Scientist: The target is a bacterial DUF433 domain-containing protein, with this sequence: MKREQVINRDPEILGGTPVFDGTRVPVQTLIDYLKAGESVDDFLDGFPSVSREQAEAFLQLALNSALAEGDARTA

The starting minibinder is: MSKLEKLIEEVLKKVKKIKKEIEEEEKKKGEEFDEEEIRIFEEMLELIEKTKNPEDILIVLKSKYVLLKRYKKRFKKLRKLIAELIKKLQQ

This is the structural model for those sequences.
Amino acid sequence: MKREQVINRDPEILGGTPVFDGTRVPVQTLIDYLKAGESVDDFLDGFPSVSREQAEAFLQLALNSALAEGDARTA
Amino acid sequence: MSKLEKLIEEVLKKVKKIKKEIEEEEKKKGEEFDEEEIRIFEEMLELIEKTKNPEDILIVLKSKYVLLKRYKKRFKKLRKLIAELIKKLQQ
Repeated sequence: MKREQVINRDPEILGGTPVFDGTRVPVQTLIDYLKAGESVDDFLDGFPSVSREQAEAFLQLALNSALAEGDARTA
Repeated sequence: MSKLEKLIEEVLKKVKKIKKEIEEEEKKKGEEFDEEEIRIFEEMLELIEKTKNPEDILIVLKSKYVLLKRYKKRFKKLRKLIAELIKKLQQ
């Protein structure tokens, strides 16, 4: 799943905050849940507009970005 | 002022007031917010200001409430406010 199929930035949705594509849920929310000790399942239960495929794809993108040479990718 | 704009203003005012109260309490103890605590407040306030409907406010509140559960003593007042706001918005 490609980045643009997972993450959307629309000025009309939370001022352009990165959200899961097709939703109004910030990608940061999944990170917040995991940092708090909650599971991906807990996150999906709380925000059902996000699919499991999107949440898992986002986590893979985050890993790939971290493994790339420095922070060469733009935000 | 629209119903949404009044809601945003109310939520921002209440969160800012509680943030200030907590800051004053911590200052009296010789303590201050760490970077993560500052980020939680700043992100919450910024996102609430950017909402276009009540569901956005609910999303932001639910997202930050989960992090605040880890700070049982320091953020008790804020968690109580957020829980009340979440309950009100879900009605």

Every structure here, and every gain, loss or tie, is a computational estimate rather than a measurement.

The first round changes the binder with E43D, K50E, L67Y and R70T. On the target, E43 sits near D32, K50 lies against L14 and G15, L67 touches D32, and R70 hydrogen-bonds to A36's backbone. What happens?

Colleague: Computed binding goes down sharply, so the start remains the baseline. D43 and E50 lose steady contact, Y67 only grazes target D32, and T70 rests on target K35 and A36. Binder E36 also loses its salt bridge to K35. The damage is too widespread to assign to one change.

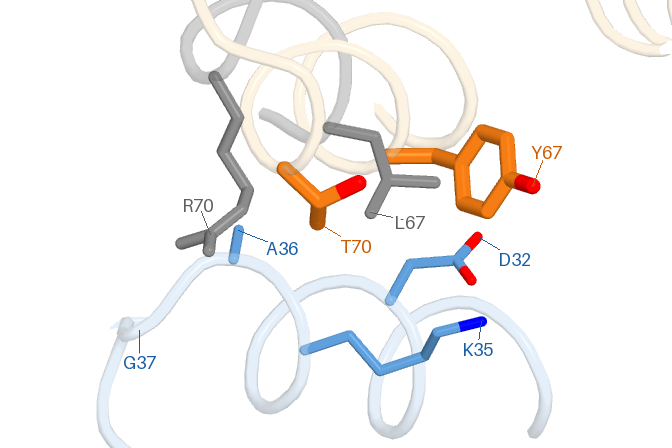
R70T and L67Y near target D32, K35 and A36, with old side chains gray, new ones orange and target residues blue. Throughout, dashed lines are the polar contacts of just the one model drawn; some don't hold up in repeat predictions, and the text doesn't count them.

Scientist: What about D56E, I59M, L67V and R70F, all in helix 3? D56 touches target L14 and pairs with R24, while I59 covers target R24, V25 and F47.

Colleague: That is a much poorer predicted binder. E56 keeps the salt bridge, M59 shifts toward target P26, V67 still meets D32, and F70 lies on A36 and E38. But binder K62 and S63 lose hydrogen bonds to target G46 and T29, suggesting the helix seats less well.

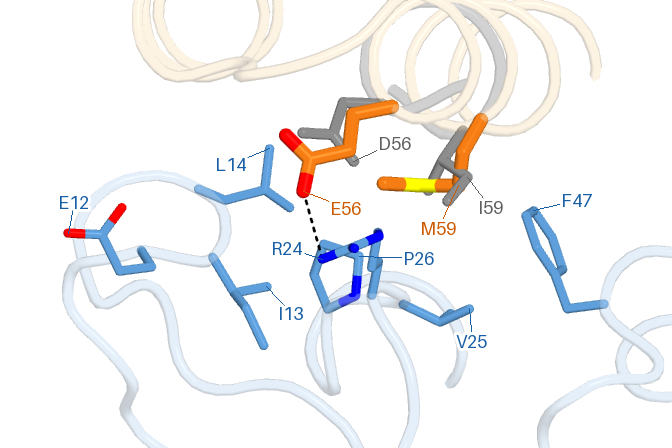
I59M and D56E beside target L14, R24, V25, P26 and F47.

Scientist: Next come V66P and L81F. V66 touches target D32, Y33, A36 and E38, while L81, in helix 4, has no lasting target contact.

Colleague: The pair is expected to enhance affinity and becomes the baseline. P66 concentrates on target Y33, binder K62 gains a backbone hydrogen bond to Y33, and L67 extends to target K35 and A36, although S63 loses its bond to D32. Proline often bends helices and may improve the fit here. F81 stays off the target, but could contribute through the fold.

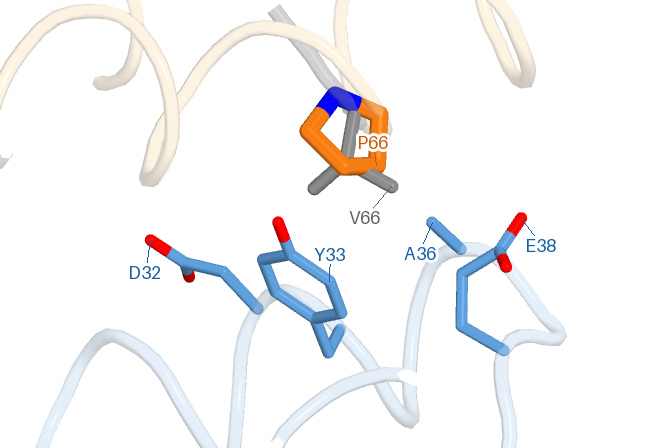
V66P among target D32, Y33, A36 and E38.

Scientist: On that baseline, what do R39A and D56S do? R39, in helix 2, sits near the like-charged target K35, and D56 pairs with target R24.

Colleague: They are expected to reduce affinity greatly. A39 loses contact, and S56 just brushes target L14 and R24. Losing the charge pairing with R24 probably outweighs any relief from repulsion.

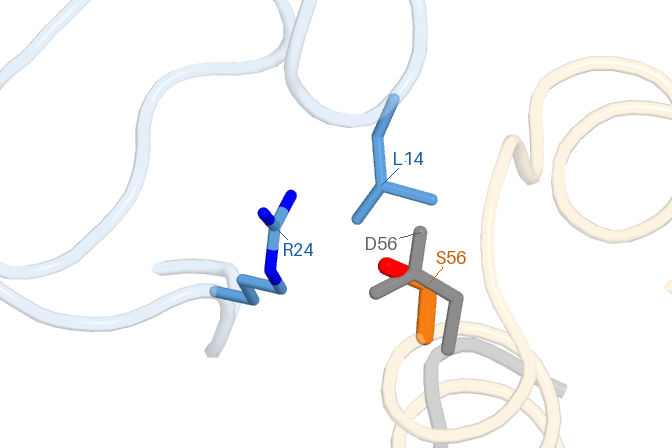
D56S beside target L14 and R24.

Scientist: And D56Q with L67E? D56 is R24's partner, and L67 now spans target D32, K35 and A36.

Colleague: Computed binding falls steeply, and no reliable bound arrangement emerges. I can only infer a cause: glutamine cannot form the salt bridge, and glutamate puts negative charge near target D32.

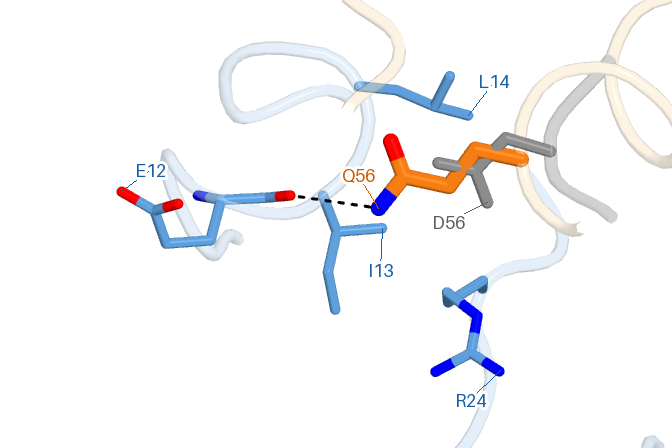
D56Q with target E12, I13, L14 and R24.

Scientist: Take R39H, N53Q, K64R and L67V. R39 neighbors target K35, loop residue N53 grazes R24, K64 forms a salt bridge with D32, and L67 spans D32 to A36.

Colleague: This is a poorer predicted binder. Q53 settles on target R24 and R64 keeps its bridge, but H39 loses contact and the shorter V67 reaches only D32. Binder E36 also lets go of target K35, so weaker coverage around K35 may be responsible.

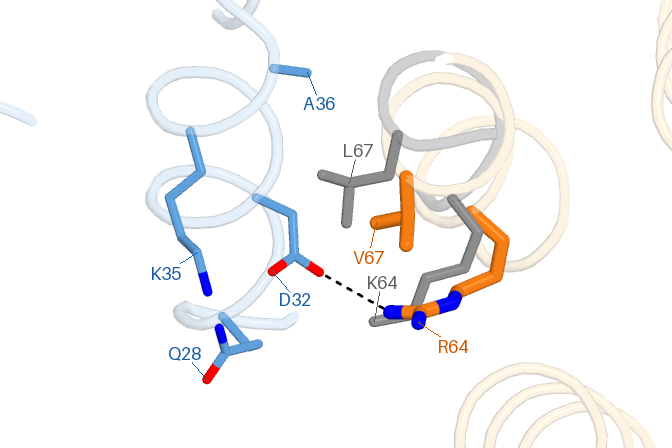
L67V and K64R near target Q28, D32, K35 and A36.

Scientist: How about E46F and K50H, in helix 2? E46 makes no consistent contact, and K50 lies against target L14 and G15.

Colleague: Computed binding goes up, and both changes join the baseline. F46 covers target G15, H50 keeps the lysine's contacts, and binder L47 now reaches L14. Glycine leaves backbone exposed, so flat rings plausibly suit this loop, though their contributions cannot be separated.

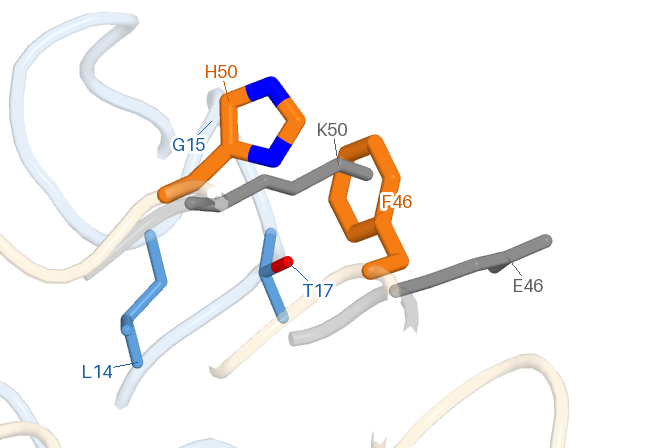
K50H and E46F by target L14, G15 and T17.

Scientist: Then R39L, N53S, S63T and R70Y? In this baseline R39 pairs with target D32, N53 skims R24, S63 hydrogen-bonds to T29, and R70 bonds to K35's backbone and touches A36.

Colleague: The set is expected to reduce affinity. T63 preserves the bond to target T29, but L39 and S53 have no stable partners, and Y70 hardly reaches the target. Binder L67 also slips off target K35 and A36. Those losses, including the D32 salt bridge, likely add up.

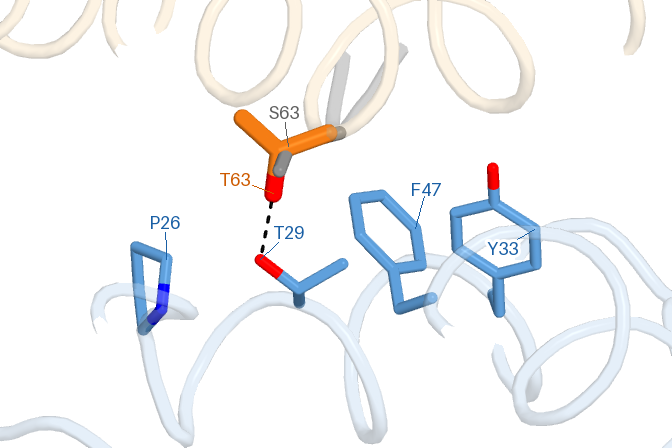
S63T with target P26, T29, Y33 and F47.

Scientist: What of F46Y and S63H? F46 rests on target G15, and S63 sits against target T29.

Colleague: The result is a far poorer predicted binder. Yet Y46 hydrogen-bonds to G15's backbone, and H63 keeps the T29 bond while adding target P26 and Q28. The contacts don't explain the drop, although histidine may be too bulky here.

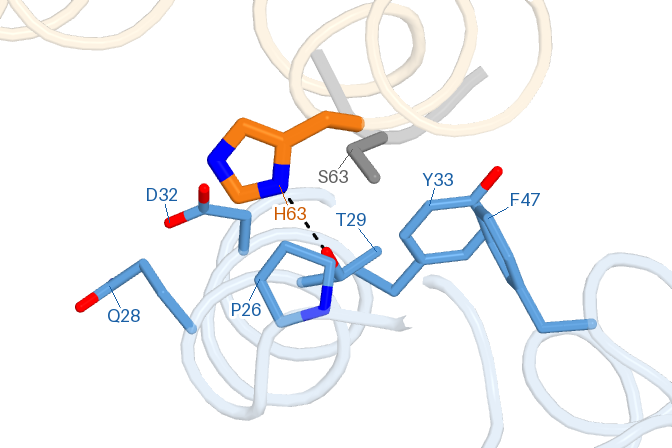
S63H among target P26, Q28, T29 and D32.

Scientist: Consider E36I and K62L. E36 pairs with target K35. K62 hydrogen-bonds to target Y33 and the G46 backbone, and lies against G46 and F47.

Colleague: Computed binding goes down a long way, and the binder shifts position. I36 loses contact, L62 keeps only target F47, and binder R39 parts from target D32. These hydrophobic side chains cannot replace the polar links that probably help orient the binder.

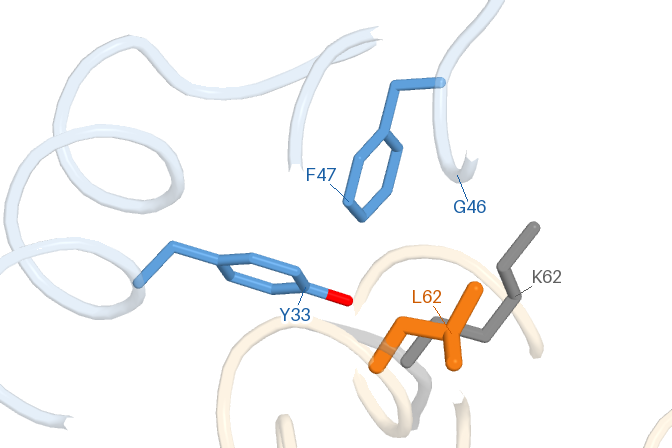
K62L beside target Y33, G46 and F47.

Scientist: And N53R with Y71N? Both are loop positions, with N53 at the fringe of target R24 and Y71 lacking a steady contact.

Colleague: Predicted binding is about unchanged, so the baseline stays. R53 lies against the like-charged R24, N71 gains no partner, and binder F46 leaves target G15. Added packing may offset the repulsion, or these positions may matter little.

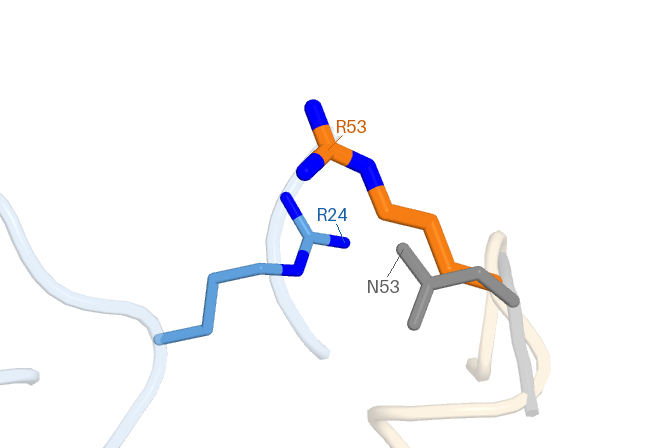
N53R next to target R24.

Scientist: What happens with H50T and I59W? H50 covers target L14 and G15, and I59 sits on target R24 and V25.

Colleague: A large reduction in affinity is expected, with no dependable placement on the target. Tryptophan may overfill the space at 59, and threonine may cover the loop less well, but both are guesses.

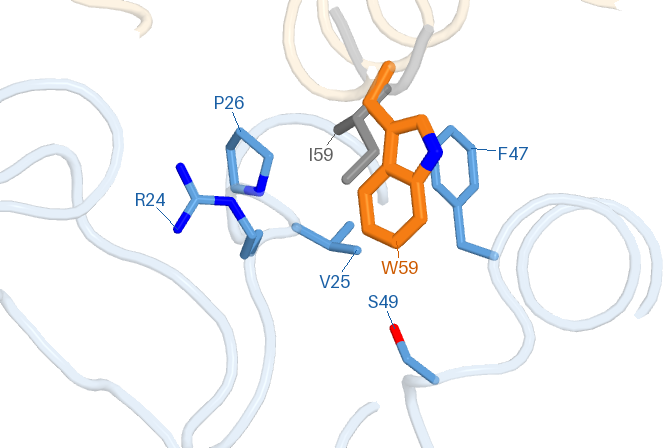
I59W near target R24, V25, P26 and F47.

Scientist: Suppose H50Y accompanies K62L, again altering the contacts with target L14 and G15 and with Y33, G46 and F47?

Colleague: Again it is a much poorer predicted binder, and it sits differently. Y50 loses the loop, so not every ring will do. L62 retains its packing and backbone bond to target Y33, but not the bond to G46, and binder E36 and R39 lose their salt bridges. Both K62L designs shift, hinting that lysine anchors the helix, though neither isolates it.

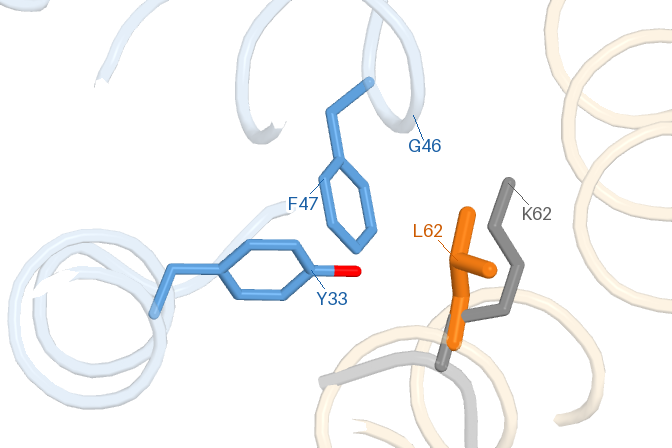
K62L with target Y33, G46 and F47.

Scientist: How do K52H and K64L fare? In the baseline, loop residue K52 forms a salt bridge with target E12, and K64 with target D32.

Colleague: Computed binding drops heavily. H52 still touches E12 but without the bridge, and L64 scarcely meets D32. These acidic target residues appear to favor positively charged partners.

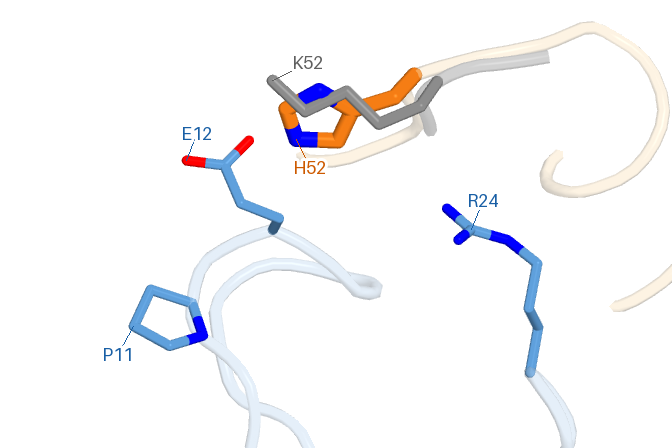
K52H near target P11, E12 and R24.

Scientist: Now R39N, F46Y, I59V and L67E. On the target, R39 pairs with D32, F46 covers G15, I59 meets R24 and V25, and L67 spans D32, K35 and A36.

Colleague: Together they are expected to reduce affinity severely. N39 and Y46 lose contact, the smaller V59 only skims its patch, and E67 presses against the like-charged target D32. Binder K69 gains a salt bridge to target E38, but K52 loses its own to E12. Thinner packing and repulsion probably both contribute.

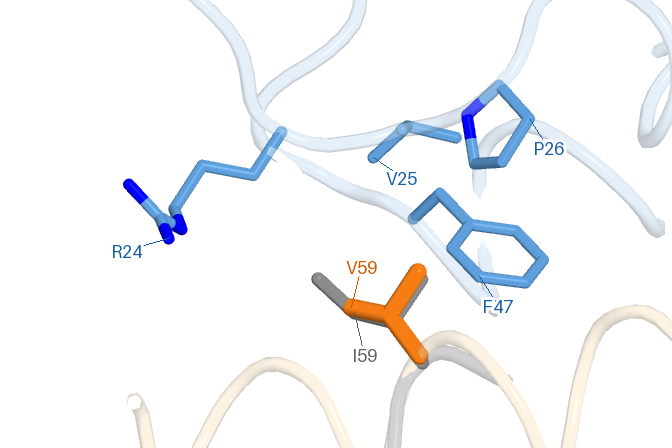
I59V by target R24, V25, P26 and F47.

Scientist: What about E26V, T51A, P54E and R70K? E26 in helix 1 and P54 in helix 3 have no steady contacts, T51 brushes target L14, and R70 bonds to target K35's backbone and touches A36.

Colleague: This is a better predicted binder and becomes the baseline. V26 and E54 remain off the target, A51 still brushes L14, and K70 keeps A36 without the hydrogen bond. No new contact accounts for the gain, which might come from the binder's own fold.

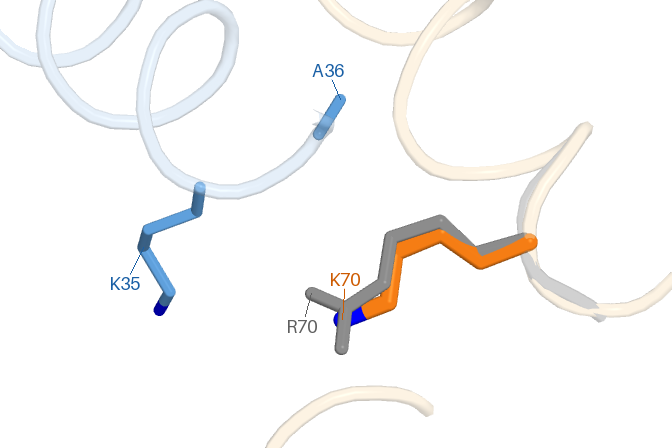
R70K beside target K35 and A36.

Scientist: And R39W with D56G? R39 pairs with target D32, while D56 pairs with target R24 and touches L14.

Colleague: Computed binding goes down markedly. Neither new residue holds a contact, so their salt bridges vanish, and glycine may also loosen helix 3.

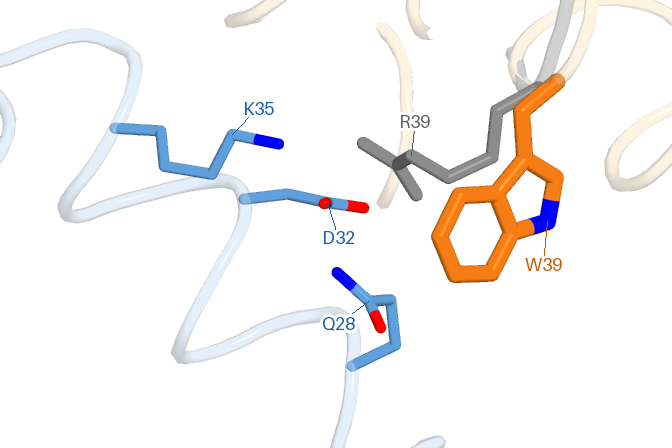
R39W near target Q28, D32 and K35.

Scientist: Which design comes out best overall?

Colleague: The one carrying E26V, E46F, K50H, T51A, P54E, V66P, R70K and L81F. It is a far better predicted binder than the start, with a confidently modelled interface. Its sequence is: MSKLEKLIEEVLKKVKKIKKEIEEEVKKKGEEFDEEEIRIFEEMLFLIEHAKNEEDILIVLKSKYPLLKKYKKRFKKLRKFIAELIKKLQQ

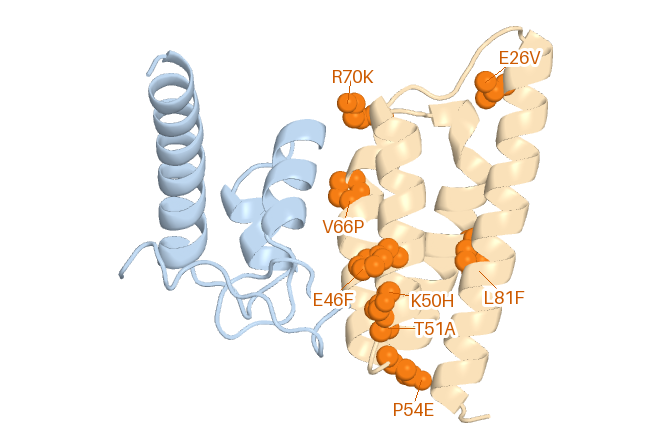
The final complex, with the target pale blue, the binder pale orange and side chains that differ from the start as orange spheres.

Scientist: So what does this target want from a binder?

Colleague: The predictions favor helices 2 and 3 presenting complementary charges around closely fitted packing. Binder R39 and K64 meet target D32, E36 meets K35, K52 meets E12, and D56 meets R24. Binder F46, L47 and H50 cover the target loop at L14, G15 and T17, and medium-sized, hydrophobic I59 fits R24 and V25.

Further along, they favor K62 bonding to target G46's backbone, small polar S63 at T29, P66 against Y33, L67 across D32, K35 and A36, and lysine at 70 touching A36.

They disfavor designs that remove those charges, resize the side chain at 59, put histidine at 63 or leucine at 62, or shorten or acidify 67. Because the changes come in groups, each single-position preference remains an inference.